# Fitting a nanobody to an SseB-like protein

A methionine sits on a strand of our target, the type III secretion system SseB-like protein from Kribbella. It offers a binder both a flexible, greasy side chain and a backbone that can form hydrogen bonds.

Target sequence: MSEYLVAPMEEPDWVVSAEELAAALRERWPLARVGLGAVEGSSMLLEALIPLQPAPRELGVALSGTGQAVTLEPADLEAAAEFAVWFAGTLLPGRGIHLIEPGSMRSVEIVAGVSADEVRAGLT

The binder is a 115-residue nanobody: QVQLVESGGGLVQAGGSLRLSCAASGFTISSGIWYWYRQAPGKEREWVAAILVVVGLIEYADSVKGRFTISRDNAKNTVYLQMNSLKPEDTAVYYCYVKGRGDYWGQGTQVTVSA

The two are predicted to dock like this:
Amino acid sequence: MSEYLVAPMEEPDWVVSAEELAAALRERWPLARVGLGAVEGSSMLLEALIPLQPAPRELGVALSGTGQAVTLEPADLEAAAEFAVWFAGTLLPGRGIHLIEPGSMRSVEIVAGVSADEVRAGLT
Amino acid sequence: QVQLVESGGGLVQAGGSLRLSCAASGFTISSGIWYWYRQAPGKEREWVAAILVVVGLIEYADSVKGRFTISRDNAKNTVYLQMNSLKPEDTAVYYCYVKGRGDYWGQGTQVTVSA
């Protein structure tokens, strides 16, 4: 319940730029704390913590070392679904990615034009 | 045509080991989420282990953590389930399943663990 993954199921031909993701995160969530390669000993290209409403909800974001997957922790499903739709539409338009719940390995494809509510329903 | 063929099942005593194989054709194991499921008589099919191959994410059901290991060999287009410290309650038909461009099931292989 507190962790989700945004990832492709097919070998991607793309890499998400950590710098572009950081800029997009700050634009979308001005209160986000974003670090680029910032944690010593971390293999992540980007880590962010986004305070959400209502407090004390938070969304943790980590871009993998390959630039091809994002871990969402801590996260609730509503936040994860909203992030996945925003992320796909903003950084990977027209690409095949999925929101995945690791504990159950259930998944939903993030198709063009999908709403966060539709994504959330696909995992509930 | 996609085919998943499981093998490696059999009869084994409690505490023993088996390695199941899922040989795939018509679908490369370099994509998708690959699962092992099992179904004991009179029970619903249950998830056992999974691998999301593109990112290397591996997850196990709590009942098998530390005893079972999922792995793959891309050159052989095969996914494996190494089962150690087997218990009678692990007795089931084990199925390989892939989710990706379509959903495909294998035919299953019987594992029987005697006391």

That methionine is the target's M105, and a loop carrying its M9 and E10 forms another part of the site. Numbering runs sequentially along each chain, not by an antibody scheme. All structures and outcomes here are computed, not measured in an assay.

Each mutant is made from, and compared with, the best design so far, called the reference. CDR1, CDR2 and CDR3 are the binder's recognition loops.

## 1. I33W

Problem: In CDR1, I33 rests against target M9. If the binder carried I33W, would predicted binding get stronger?

Solution: No, it would weaken, and no reliable binding pose emerges. Tryptophan may be too bulky here.

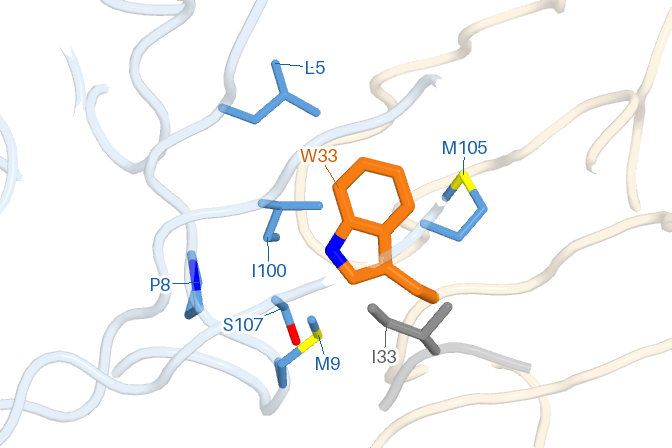
I33W near target M9, I100 and M105, with the old side chain gray, the new one orange and target residues blue. Only one of the repeated predictions is pictured each time, with dashes for its possible hydrogen bonds; the text goes by what most predictions agree on, which may be fewer bonds.

## 2. Y35T, L52I and K99G

Problem: Binder Y35 and K99 hydrogen-bond to target M105 and S107, respectively, while L52 touches target M9. Is Y35T with L52I and K99G predicted to improve on the reference?

Solution: No, it is a step backward, with an uncertain pose. Losing hydrogen-bonding side chains could matter, but the effects are entangled.

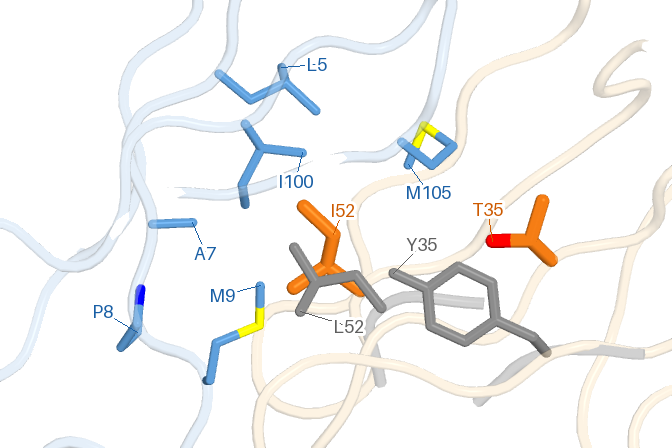
L52I and Y35T with target M9, I100 and M105.

## 3. I33W, V53A and V54A

Problem: Binder I33 touches target M9, V54 touches target M9 and E10, and V53 has no lasting contact. Is combining I33W, V53A and V54A harmful or helpful?

Solution: Harmful, by prediction, and the binder cannot be placed reliably. Trimming the valines evidently fails to rescue the tryptophan.

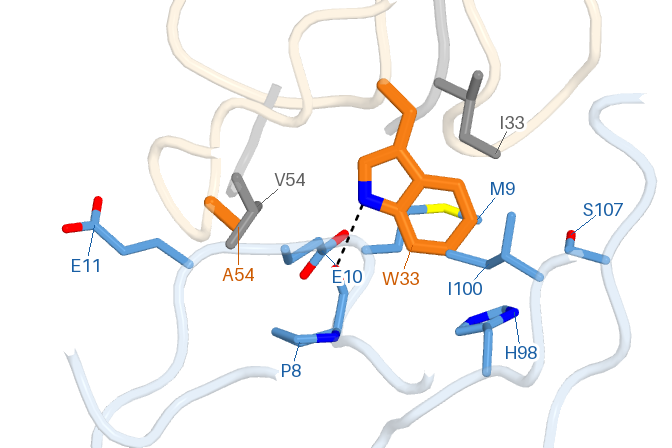
I33W and V54A with target M9, E10 and I100.

## 4. L52I

Problem: In CDR2, L52 leans on target M9. Is L52I alone a predicted gain-of-affinity substitution?

Solution: No, computed affinity falls and the pose is uncertain. Isoleucine matches leucine in size, so shape is the likely difficulty.

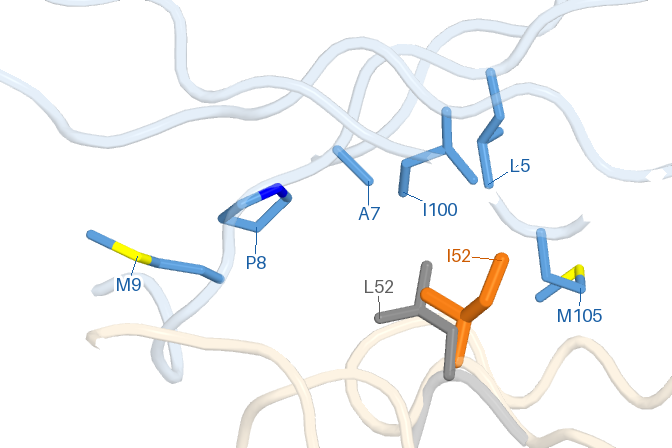
L52I with target M9, I100 and M105.

## 5. V54T, E59N and G100Y

Problem: Binder V54 touches target M9 and E10, E59 touches target P102 and M105, and G100 grazes target M9. With V54T, E59N and G100Y, would predicted binding get stronger?

Solution: Yes, far stronger in the model, and this becomes the reference. T54 adds a hydrogen bond to the backbone of target P8, and N59 bonds to that of target P102 and G103. In CDR3, Y100 lies against target M9 and E10 and hydrogen-bonds to E10. These polar contacts plausibly help, though no single substitution can claim the gain.

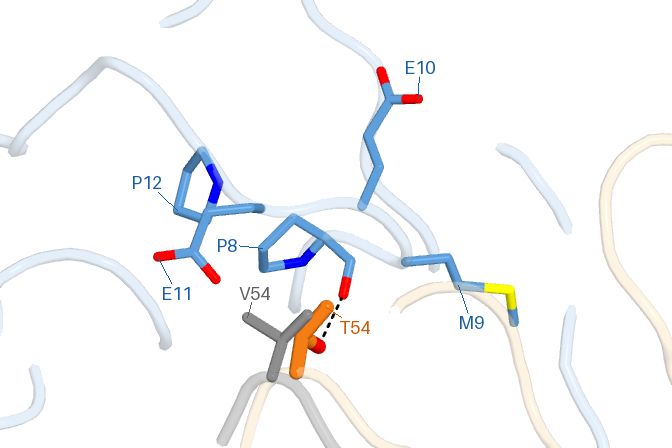
V54T with target P8, M9 and E10.

## 6. N59Q

Problem: Binder N59 hydrogen-bonds to the target backbone at P102 and G103. Is N59Q a predicted improvement?

Solution: No, it loses ground. Q59 touches target P102 and M105 without those bonds, and binder L52 and K99 also lose contacts. An extra methylene probably pushes the amide out of position.

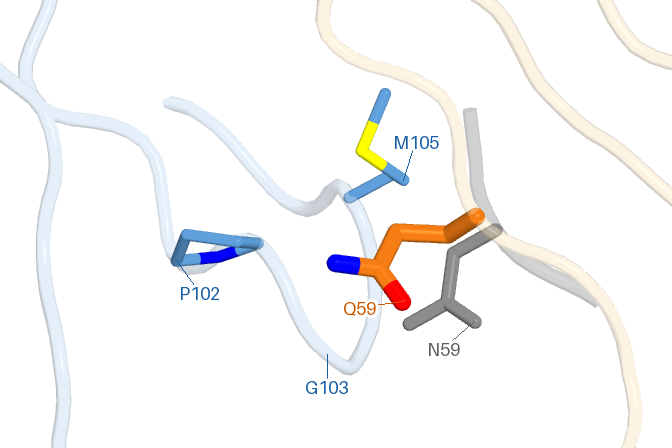
N59Q with target P102, G103 and M105.

## 7. S31R

Problem: In CDR1, S31 sits against target E10. Is S31R harmful or helpful?

Solution: Neither, the prediction suggests, so serine stays. R31 gains a salt bridge to E10, perhaps offset by the cost of ordering a long, well-hydrated side chain.

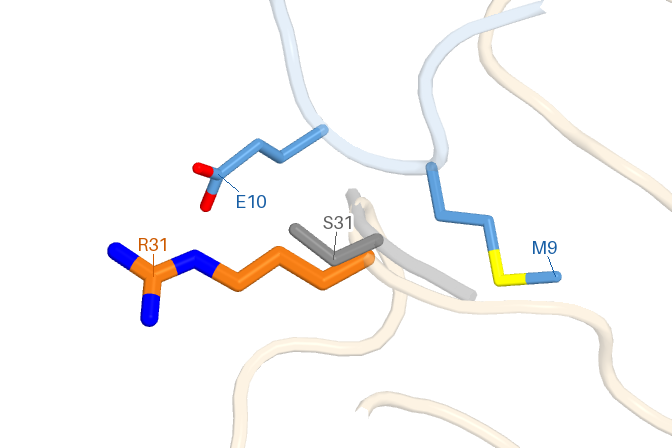
S31R with target M9 and E10.

## 8. G32D

Problem: In CDR1, G32 hydrogen-bonds to target M9, backbone to backbone. Does G32D raise predicted affinity?

Solution: No, it drops sharply, with no dependable pose. This close approach may leave no room for a side chain, especially an acidic one near target E10.

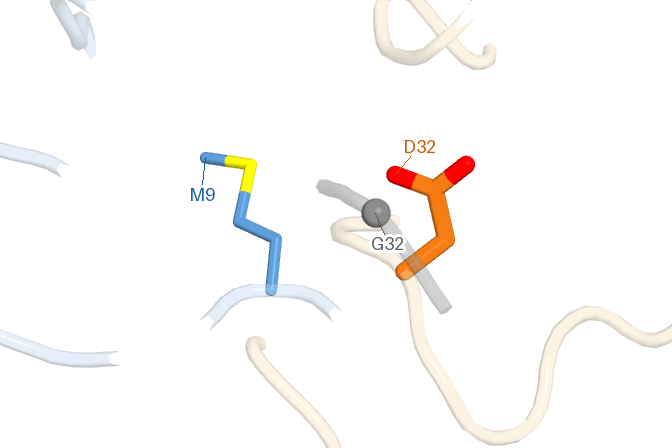
G32D with target M9.

## 9. S31R, I51W and N59L

Problem: Binder S31 touches target E10, I51 brushes target M105, and N59 bonds to target P102 and G103. Would S31R, I51W and N59L together strengthen predicted binding?

Solution: No, it would weaken greatly. The binder shifts: R31 and W51 make no lasting contact, L59 meets target E3, L5 and P102, and Y35 loses its bond to target M105. Since S31R alone is neutral, suspicion falls on the bulky tryptophan, the lost amide, or both.

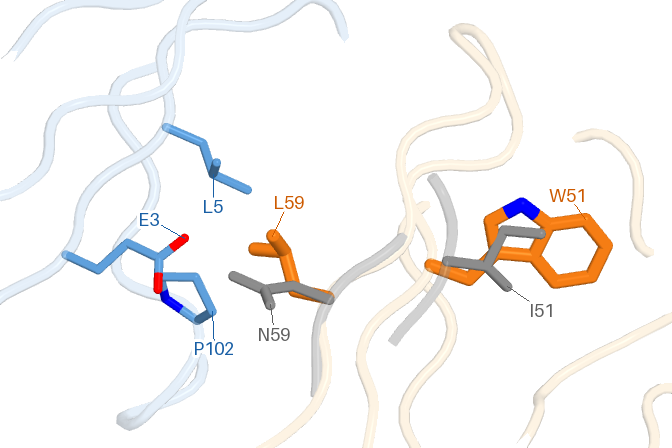
N59L and I51W with target E3, L5 and P102, the old binder overlaid on the new pose.

## 10. I51V

Problem: In CDR2, I51 only skims target M105. Is I51V predicted to improve on the reference?

Solution: Yes, and it is carried forward. V51 makes equally little contact, so the interface does not explain the gain.

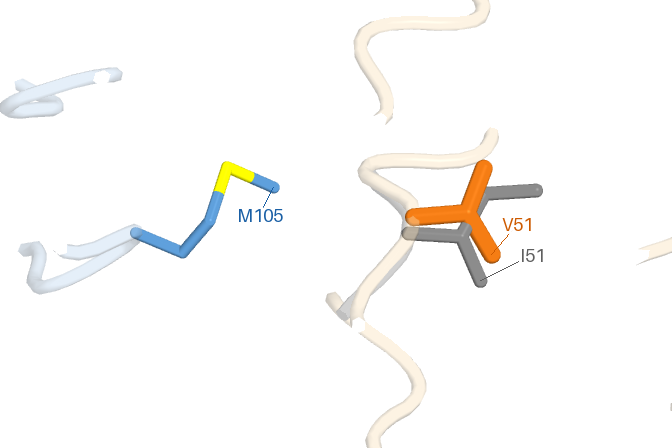
I51V with target M105.

## 11. I33W

Problem: Binder I33 still touches target M9. Is I33W harmful or helpful in the current reference?

Solution: Very harmful, by prediction, and again the pose is unresolved. Failure in both backgrounds suggests that space here is limited.

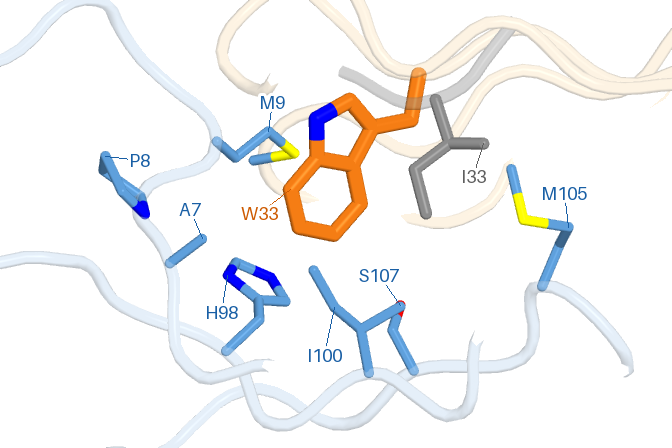
I33W with target M9, H98 and I100.

## 12. L57F

Problem: In CDR2, L57 lies against target P102 and M105. Is L57F expected to gain affinity?

Solution: No, a large loss is predicted. F57 keeps those partners and reaches target L5, but binder S31, L52 and K99 lose contacts. The ring may wedge other parts of the interface apart.

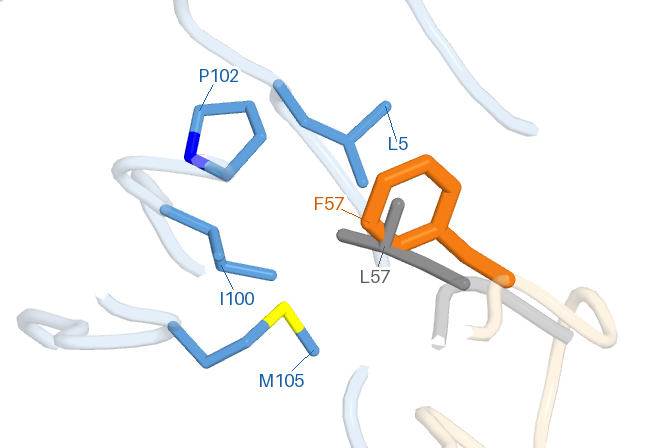
L57F with target L5, P102 and M105.

## 13. I33L

Problem: Binder I33 contacts target M9. With I33L, would modelled binding get stronger?

Solution: No, it would stay about the same, and isoleucine remains. L33 also touches M9, suggesting that a similarly sized aliphatic side chain suffices.

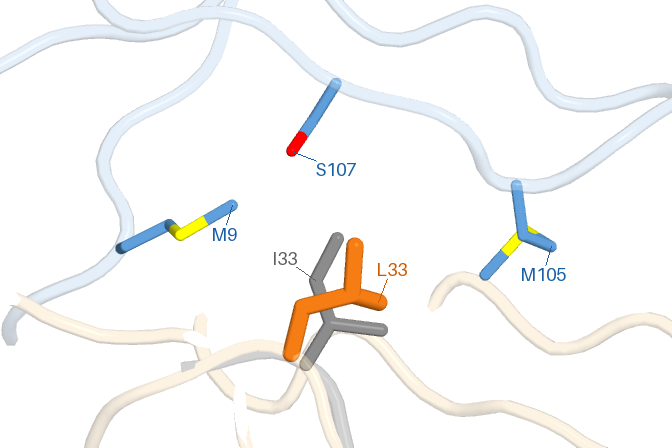
I33L with target M9, M105 and S107.

## 14. S30T

Problem: In CDR1, S30 just grazes target E11. Is S30T a predicted improvement?

Solution: No, it is roughly equal and is not kept. T30 has no consistent partner, so this position probably contributes little.

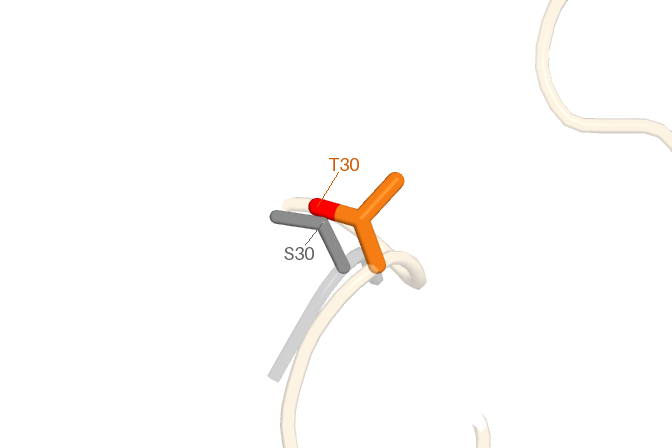
S30T, with no target residue near enough to show.

## 15. G32I, T54V and V55I

Problem: Binder G32 and T54 bond to the backbone of target M9 and P8, respectively, while V55 brushes target L5, A7 and A69. Is combining G32I, T54V and V55I harmful or helpful?

Solution: Very harmful in the model, leaving no trustworthy pose. Replacing the glycine is a plausible cause, given G32D, but the lost threonine hydroxyl or the larger I55 could contribute.

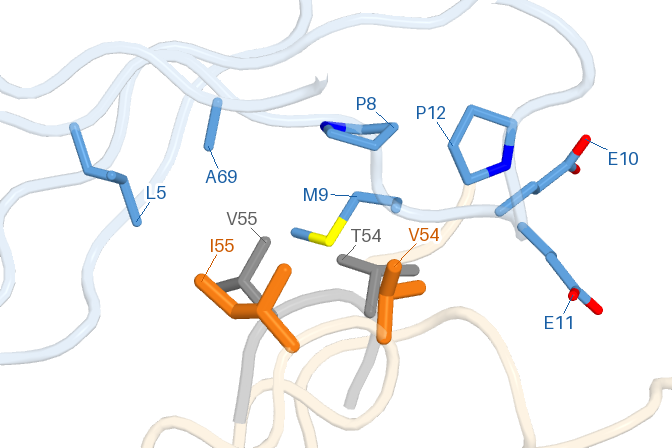
T54V and V55I with target L5, P8, E10 and A69.

## 16. L52V

Problem: Binder L52 now touches target M9 and I100. Is L52V a predicted gain-of-affinity substitution?

Solution: Yes, computed affinity improves greatly, making this the reference. V52 keeps target I100 but leaves M9. Binder I33 moves from target M9 to H98 and I100, and Y35 gains a hydrogen bond to target S107, although K99 loses its bond to that residue's backbone. Valine branches like the unsuccessful isoleucine but is smaller, which may let its neighbors settle more favorably.

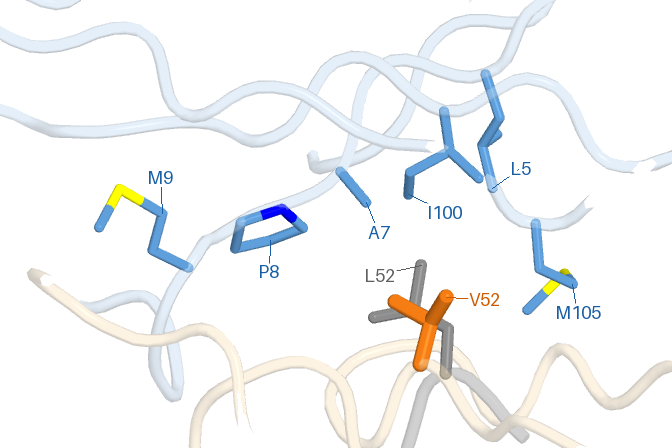
L52V with target M9, I100 and M105.

## 17. Y100E

Problem: Binder Y100 covers target M9 and E10, hydrogen-bonds to E10, and uses its backbone to bond to target E109. Would Y100E strengthen predicted binding?

Solution: No, it would weaken greatly. E100 puts a negative charge beside target E10. Repulsion and lost ring packing probably outweigh a new salt bridge between binder R101 and target E109.

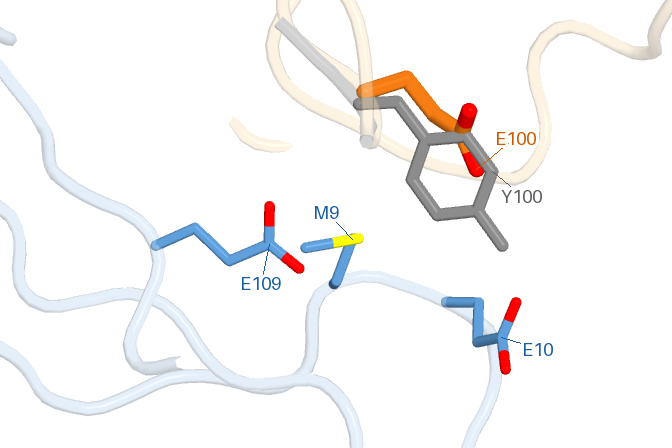
Y100E with target M9, E10 and E109.

## What this target wants

The best design is mutant 16, carrying I51V, L52V, V54T, E59N and G100Y. It is predicted to bind far better than the start, with a confidently modelled interface.

Final sequence: QVQLVESGGGLVQAGGSLRLSCAASGFTISSGIWYWYRQAPGKEREWVAAVVVTVGLINYADSVKGRFTISRDNAKNTVYLQMNSLKPEDTAVYYCYVKYRGDYWGQGTQVTVSA

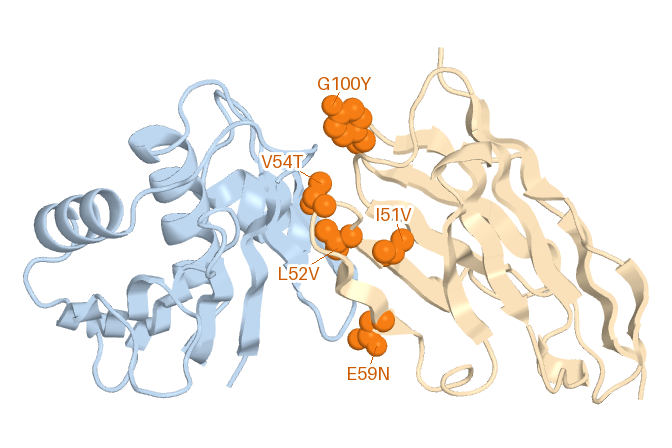
The final complex, with the target pale blue, the binder pale orange and side chains changed from the start as orange spheres.

Along the target's P8 to E10 stretch, the predictions favor binder G32 for a close backbone approach, with T54 and Y100 supplying hydrogen bonds. Those last two arrive together with N59, so their separate gains are unknown. Binder R101 adds a salt bridge to target E10.

Around target I100, P102 and M105, they favor modest aliphatic side chains on the binder: isoleucine or leucine at 33, valine at 52 and leucine at 57. Valine also suits 51, despite little contact. Binder Y35 and the short amide of N59 hydrogen-bond to the target backbone here.

The predictions disfavor aromatic bulk at binder positions 33 and 57, isoleucine at 52, replacing G32, lengthening N59, and placing an acid beside target E10.